Student: The target is UPF0235 protein DRP63_05390, from a Planctomycetota bacterium: MVEIERTSDGAAIVPLLVRAGSRKTRVVGEKNGRLLVEVREKAEGERANNALIRLLAKTFRLPEDGVRIVNGLHSKRKRVLIRLAPTSVAEMLTDLIGQRE

The starting binder is a nanobody: QVQLQESGGGLVQAGGSLRLSCAASGTTSSRLNVGWYRQAPGKERELVAGIRSDGRTRYADSVKSRFTISRDNAKNTVYLQMNSLKPEDTAVYYCAAIDTAGEIKIYWGQGTQVTVSS

The predicted pose of the binder on its target:
Amino acid sequence: MVEIERTSDGAAIVPLLVRAGSRKTRVVGEKNGRLLVEVREKAEGERANNALIRLLAKTFRLPEDGVRIVNGLHSKRKRVLIRLAPTSVAEMLTDLIGQRE
Amino acid sequence: QVQLQESGGGLVQAGGSLRLSCAASGTTSSRLNVGWYRQAPGKERELVAGIRSDGRTRYADSVKSRFTISRDNAKNTVYLQMNSLKPEDTAVYYCAAIDTAGEIKIYWGQGTQVTVSS
Repeated sequence: MVEIERTSDGAAIVPLLVRAGSRKTRVVGEKNGRLLVEVREKAEGERANNALIRLLAKTFRLPEDGVRIVNGLHSKRKRVLIRLAPTSVAEMLTDLIGQRE
Repeated sequence: QVQLQESGGGLVQAGGSLRLSCAASGTTSSRLNVGWYRQAPGKERELVAGIRSDGRTRYADSVKSRFTISRDNAKNTVYLQMNSLKPEDTAVYYCAAIDTAGEIKIYWGQGTQVTVSS
């Protein structure tokens, strides 16, 4: 189960678990209360973080500045801000995550 | 903690009707946004219908006019009435609930099989 935080200005914070250097760049599912995401880019410099931002912006149909890593820039466990209503983010994740469970 | 239990699935002839139930426990269903999703073999799960806590509904184009989502607050249950069923409606049907009180939490039911024979 993923828990989504609300910000005071109406955005969503989503807890992520990121696997860098994977075969595919994709949203995988849920693991340990976090959205499990894979990126091909290795965890070197900003490459993996930039790939993550692009993937999530595409997933939520936002420009890249609508997605920001707010915690865990150098960690596989990240908190990411999505500039959409938290209920909308939850509905979109429901479409993605449910395919595997 | 919220739990969802689907029921009402089964085998039905084309043109027939079924009513699926999604019973909630551990919270009041009226505060939940509830959706029905379906997954046929080899296909991705898709939205069928949703009902928000404020009563607004939404439907997939493929089921519009044939399916109706509703909520019975006294029974803490959301229903999916499925009329004029077609073989292509065959799938496992899942309910999902989004609890919007406090932290946003997503819950899934176990699924119920619907099989429509021609």

Where do they meet?

Tutor: At the target's N-terminal stretch, Met1 to Arg6, and a helical region from Pro86 to Asp95. The binder's CDR3 runs along the former, its Ile104 pairing backbones with target Ile4. Binder Arg52 forms a salt bridge with target Glu91, and framework Tyr37 lies against target Thr94 and Asp95. Numbering is sequential along each chain, not by an antibody scheme. All structures and outcomes here are computed, with no experimental check.

Student: Which word fits the binding of the CDR3 mutant E103I with I106T: stronger or weaker?

Tutor: Stronger, by prediction, so it becomes the incumbent, our best so far. Glu103 sits near the like-charged target Glu3, while isoleucine is neutral and just grazes target Ile4. Position 106 trades packing on target Ala90 for packing and a hydrogen bond with target Thr94. Either change could be responsible.

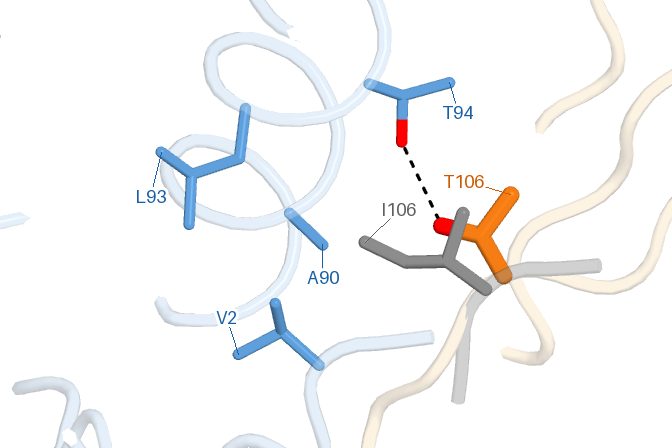
I106T near target Ala90 and Thr94, with the old side chain gray, the new one orange and target residues blue. These views use one predicted model apiece and draw its polar contacts as dashes; the text goes by what most predictions agree on, which may be fewer bonds.

Student: Is T100D, also in CDR3, likely to gain or lose affinity?

Tutor: It is predicted to gain, and we keep it. Threonine hydrogen-bonds to target Arg6 through the backbone. Aspartate forms a salt bridge with that arginine and still rests on target Thr87, so charge pairing probably explains the gain.

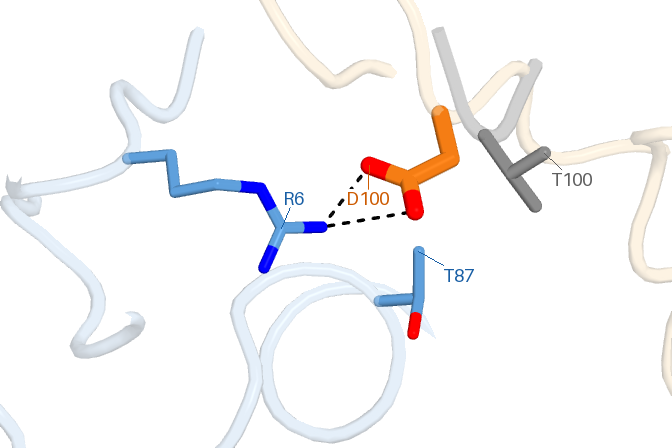
T100D with target Arg6 and Thr87.

Student: Would K105R bind more weakly than the incumbent, or more strongly?

Tutor: Roughly equally in the model, so Lys105 stays. Both side chains are positive and form a salt bridge with target Glu3, though arginine gives up lysine's packing on target Met1 and Glu3.

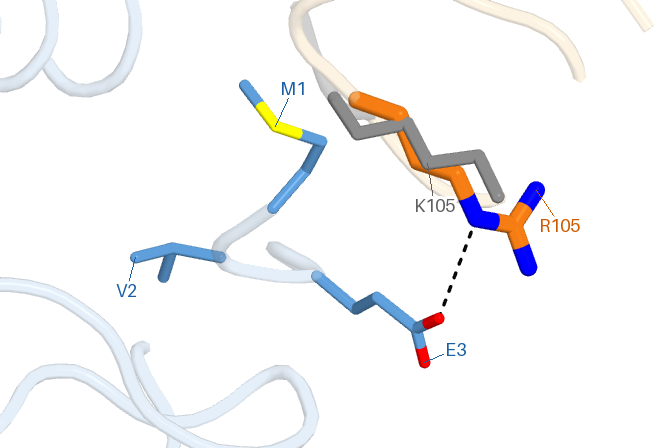
K105R with target Met1 and Glu3.

Student: Does I104V improve binding, or is it a liability?

Tutor: Neither; it is predicted to be neutral and isn't adopted. Valine is one carbon smaller, yet preserves the backbone bond to target Ile4 and the packing on target Ile4, Pro86 and Thr87.

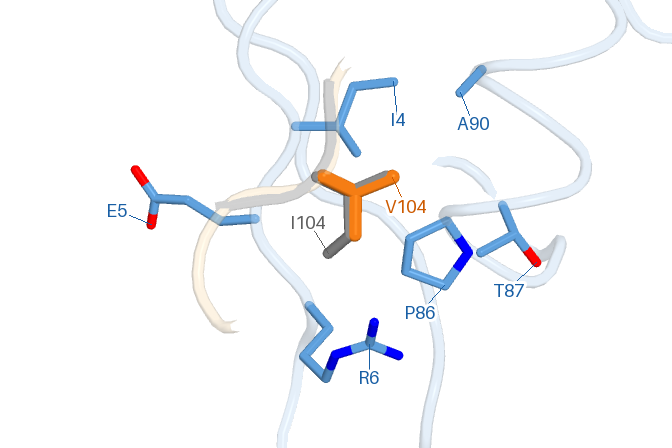
I104V with target Ile4, Pro86 and Thr87.

Student: Do N33I in CDR1 and R58K in CDR2 together push affinity up or down?

Tutor: Neither direction, the prediction suggests, so the incumbent stands. Asn33 only brushes target Thr87 and Glu91, whereas isoleucine packs against Thr87. Arg58 both lies against and charge-pairs with target Glu91; lysine loses the packing but bridges to target Glu91 and Asp95. Both changes could be neutral, or they could cancel.

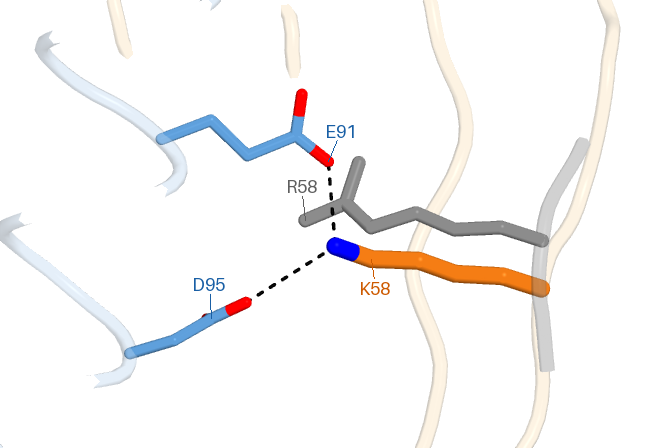
R58K with target Glu91 and Asp95.

Student: Is R52Y in CDR2 with A101D in CDR3 likely to strengthen binding?

Tutor: No, predicted binding is far weaker, and the mutant is dropped. Tyrosine cannot reproduce Arg52's salt bridge with target Glu91, while aspartate adds charge where Ala101 has no lasting contact. The model cannot place this binder reliably, so the cause is uncertain.

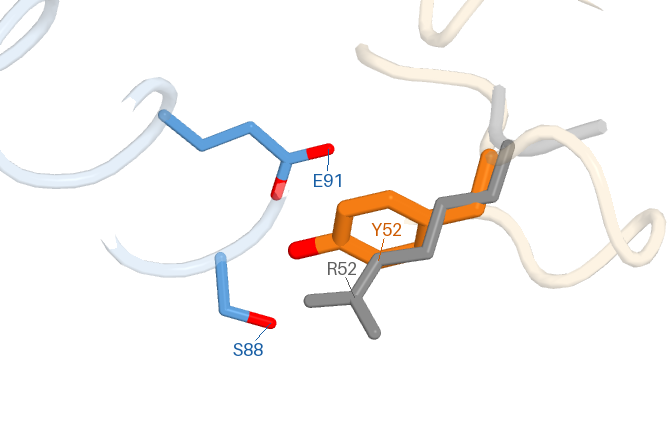
R52Y near target Ser88 and Glu91, with the mutant laid onto the incumbent's pose.

Student: For N33I alone, is the word stronger or weaker?

Tutor: Stronger, as computed, and it is carried forward. Isoleucine again replaces a glancing polar contact with packing on target Thr87, whose methyl group plausibly suits a nonpolar neighbour. Contact with target Met1 also passes from binder Lys105 to Thr106. This suggests that R58K offsets the benefit in the earlier pair.

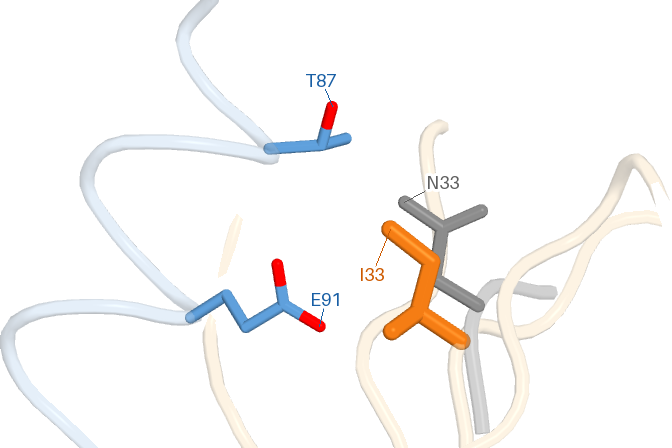
N33I with target Thr87 and Glu91.

Student: Should I104V and K105R together gain or lose affinity?

Tutor: They gain, in the prediction, giving a new incumbent. Val104 keeps its backbone bond to target Ile4 and its packing on target Pro86 and Thr87, but no longer packs on Ile4. Arg105 retains the hold on target Glu3 and adds target Met1. Some packing elsewhere disappears. Each change is neutral alone, before Ile33 is present, and the contacts don't clearly explain the joint gain.

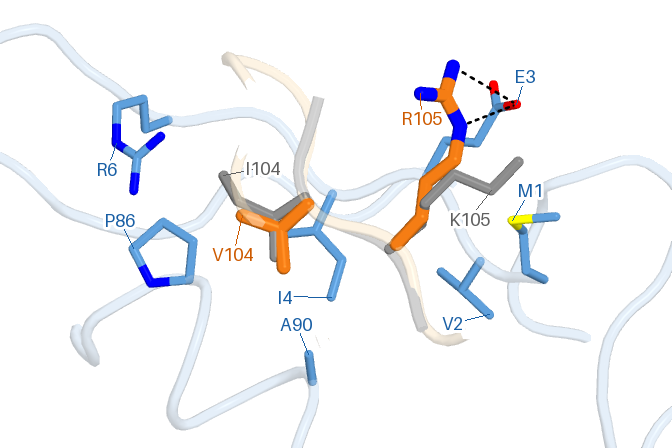
I104V and K105R with target Met1, Glu3, Ile4 and Pro86.

Student: Would I103N bind more weakly or more strongly?

Tutor: Far more weakly, the model says, so Ile103 stays. Isoleucine simply rests on target Glu3. Asparagine adds a hydrogen bond there and touches target Glu5, but binder Gly102 loses its backbone bond to target Arg6. Isoleucine favors extended backbones, so it may hold the loop in better shape.

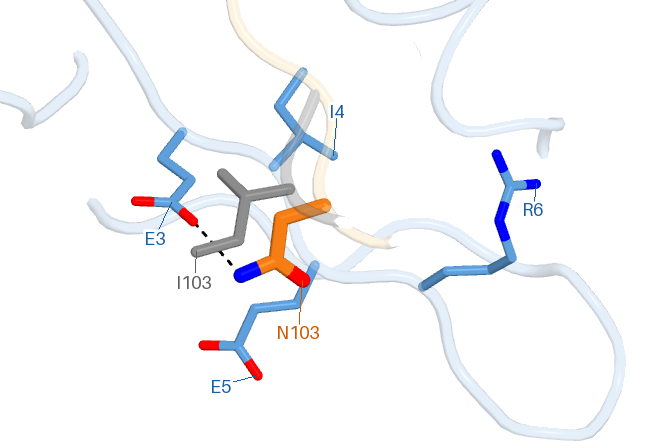
I103N with target Glu3, Glu5 and Arg6.

Student: Is V104Y an improvement or a liability?

Tutor: A large predicted liability, and we keep valine. Tyrosine preserves valine's contacts, adds packing on target Ile4 and Arg6, and hydrogen-bonds to Arg6. However, binder Asp100 and Gly102 both lose their bonds to that arginine, and Asp100 leaves target Thr87. The ring seems to crowd out more valuable interactions.

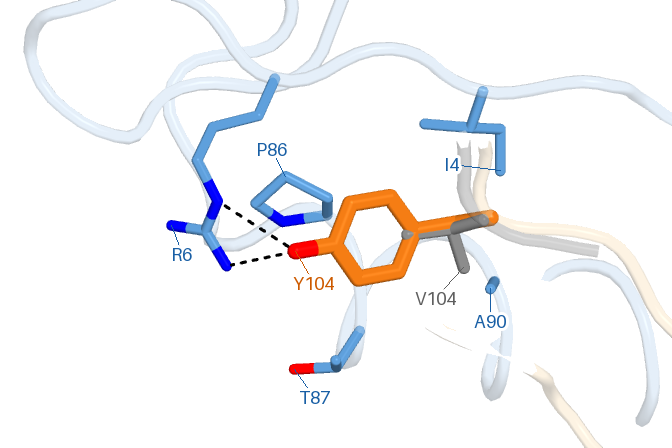
V104Y with target Ile4, Arg6, Pro86 and Thr87.

Student: What's your view of R52K with D100Y: affinity up or down?

Tutor: Sharply down in the prediction, so neither is kept. Lys52 maintains the salt bridge with target Glu91. Tyr100 still touches target Thr87, but has only a backbone bond to target Arg6 in place of aspartate's salt bridge. That loss is the natural suspect, though binder Arg58 and Val104 also shed some packing, and the changes aren't separated.

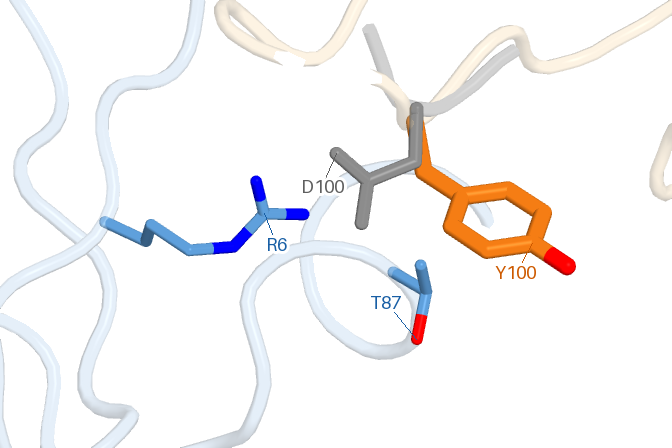
D100Y with target Arg6 and Thr87.

Student: Is Y107K, at the end of CDR3, likely to strengthen binding?

Tutor: No, it is modelled as neutral, and Tyr107 remains. Tyrosine lies on target Met1, while lysine finds no steady partner. Binder Gly102 loses its bond to target Arg6 and Arg105 its packing on target Glu3, but new packing on target Glu91 and Asp95 may compensate. So losing the Gly102 bond need not be costly by itself.

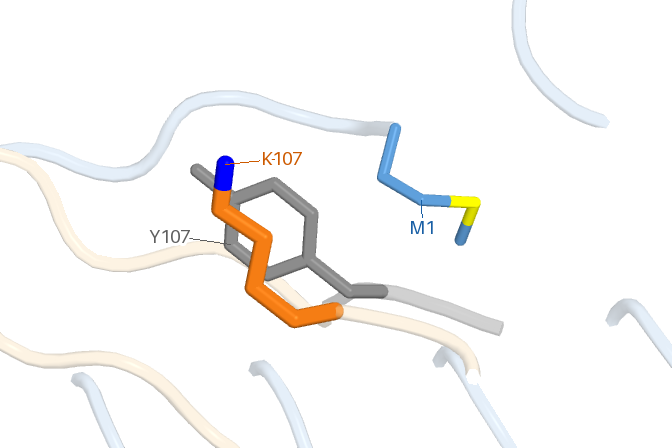
Y107K with target Met1.

Student: Stronger or weaker for R105V with T106Q?

Tutor: Much weaker, by prediction, and both are discarded. Valine gives up arginine's salt bridge to target Glu3 and hardly reaches target Val2 or Glu3. Glutamine abandons threonine's hydrogen bond and packing with target Thr94, lying against target Met1 instead. The Gly102 bond goes too. Losing links to both parts of the site probably hurts, but I can't divide the blame.

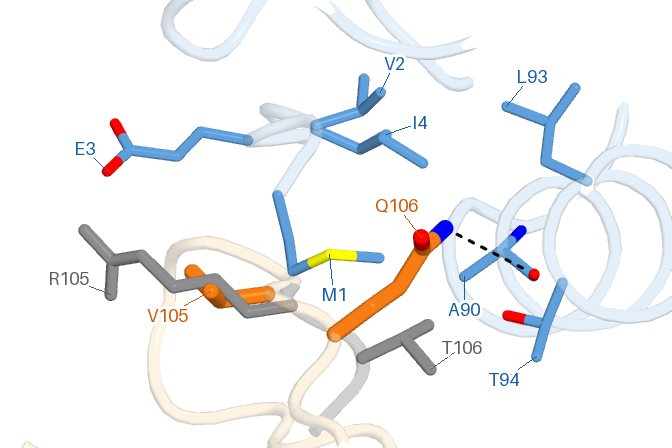
R105V and T106Q with target Met1, Glu3 and Thr94.

Student: Does G102D with T106H stand to gain or lose affinity?

Tutor: It is predicted to lose heavily, with no dependable binding arrangement, so the incumbent holds. In the incumbent, Gly102 bonds to target Arg6 and Thr106 to target Thr94. Aspartate may restrict a turn that needs glycine's flexibility, or histidine may be too bulky; both are conjecture.

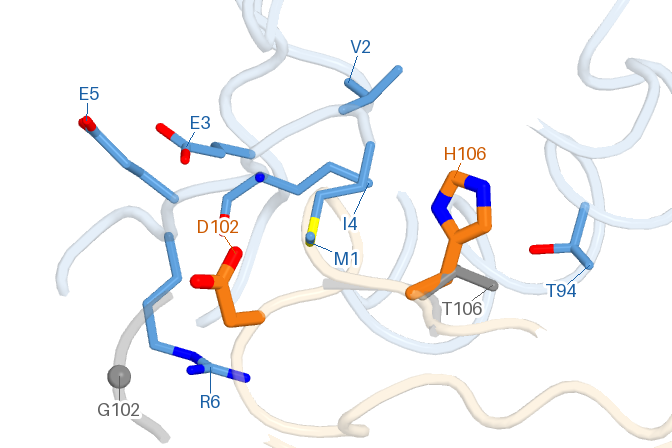
G102D and T106H near target Arg6 and Thr94, with the mutant laid onto the incumbent's pose.

Student: Would D100E with G102M bind more weakly or more strongly?

Tutor: Far more weakly, as modelled, and it is set aside. There is again no trustworthy pose to inspect. Glutamate keeps the charge that pairs Asp100 with target Arg6 but is longer, and methionine adds bulk where glycine bonds to the same arginine. Both mutants replacing Gly102 fare poorly, although each carries a second change.

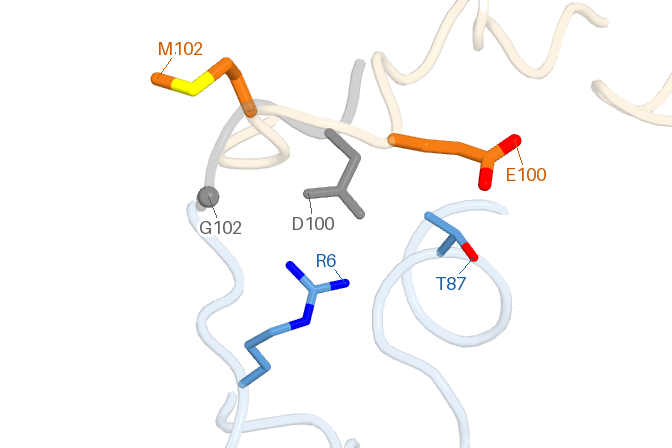
D100E and G102M near target Arg6 and Thr87, with the mutant laid onto the incumbent's pose.

Student: Does R52N improve binding, or is it a liability?

Tutor: It's a predicted liability, so arginine stays. The short, neutral asparagine makes no steady contact, and the salt bridge with target Glu91 is gone. As a lone change, it supports the value of that charge pair.

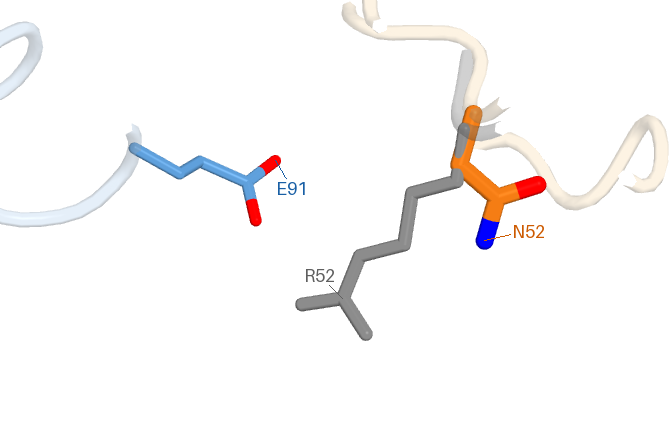
R52N with target Glu91.

Student: Would you say V104W pushes affinity up or down?

Tutor: Far down, in the prediction, and it is not kept. The binder shifts, and the backbone at 104 pairs with target Val2 instead of Ile4. Tryptophan leaves target Pro86 and Thr87 for a patch including target Ala90, Leu93 and Ile97. Binder Asp100 loses target Arg6, Ile33 loses target Thr87, and framework Arg45 nears the like-charged target Arg100. As with tyrosine, the ring appears too large for the original fit.

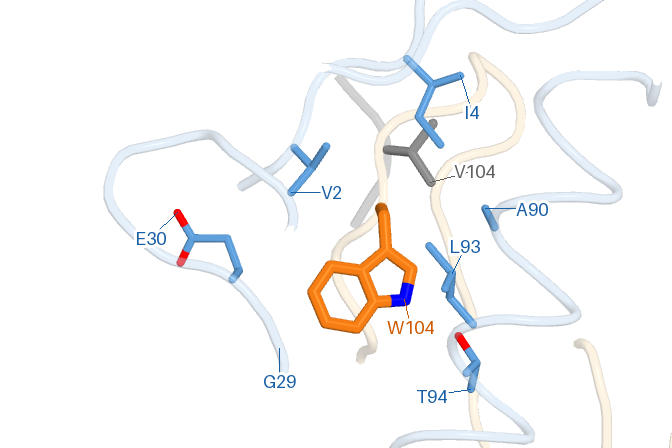
V104W with target Val2, Ile4, Ala90 and Leu93, with the old binder laid onto the new pose.

Student: Which design is best overall?

Tutor: The incumbent carrying N33I, T100D, E103I, I104V, K105R and I106T. It is predicted to bind far better than the start, with a confidently modelled interface: QVQLQESGGGLVQAGGSLRLSCAASGTTSSRLIVGWYRQAPGKERELVAGIRSDGRTRYADSVKSRFTISRDNAKNTVYLQMNSLKPEDTAVYYCAAIDDAGIVRTYWGQGTQVTVSS

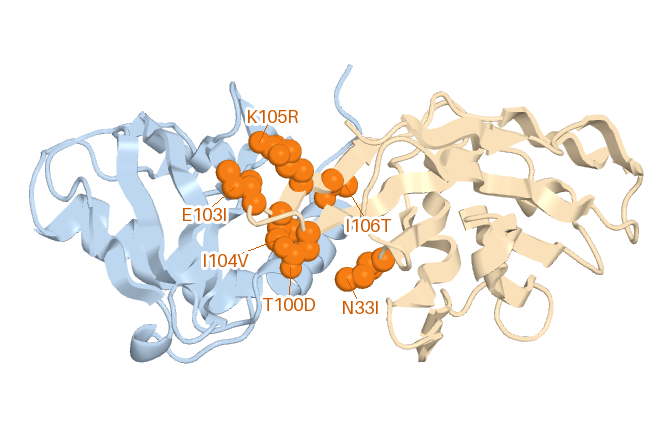
The whole final complex, with the target pale blue, the binder pale orange and side chains that differ from the start as orange spheres.

Student: So what does this target want from a binder?

Tutor: The predictions favor a CDR3 that pairs backbones with target Ile4 through a compact, branched residue at 104, valine or isoleucine. They favor complementary charges around it: Asp100 for target Arg6, arginine or lysine at 105 for target Glu3, and Arg52 and Arg58 for target Glu91 and Asp95. Ile33 suits target Thr87, and Ile103 does better than asparagine. Thr106 against target Thr94 and the flexible Gly102 look worth keeping, though that evidence comes from paired changes. Position 107 seems more tolerant.

They argue against aromatic rings at 104, removing the charge at 52 and, less certainly, removing it at 100 or 105. Extra contacts are a poor trade when they displace the binder's hold on target Arg6.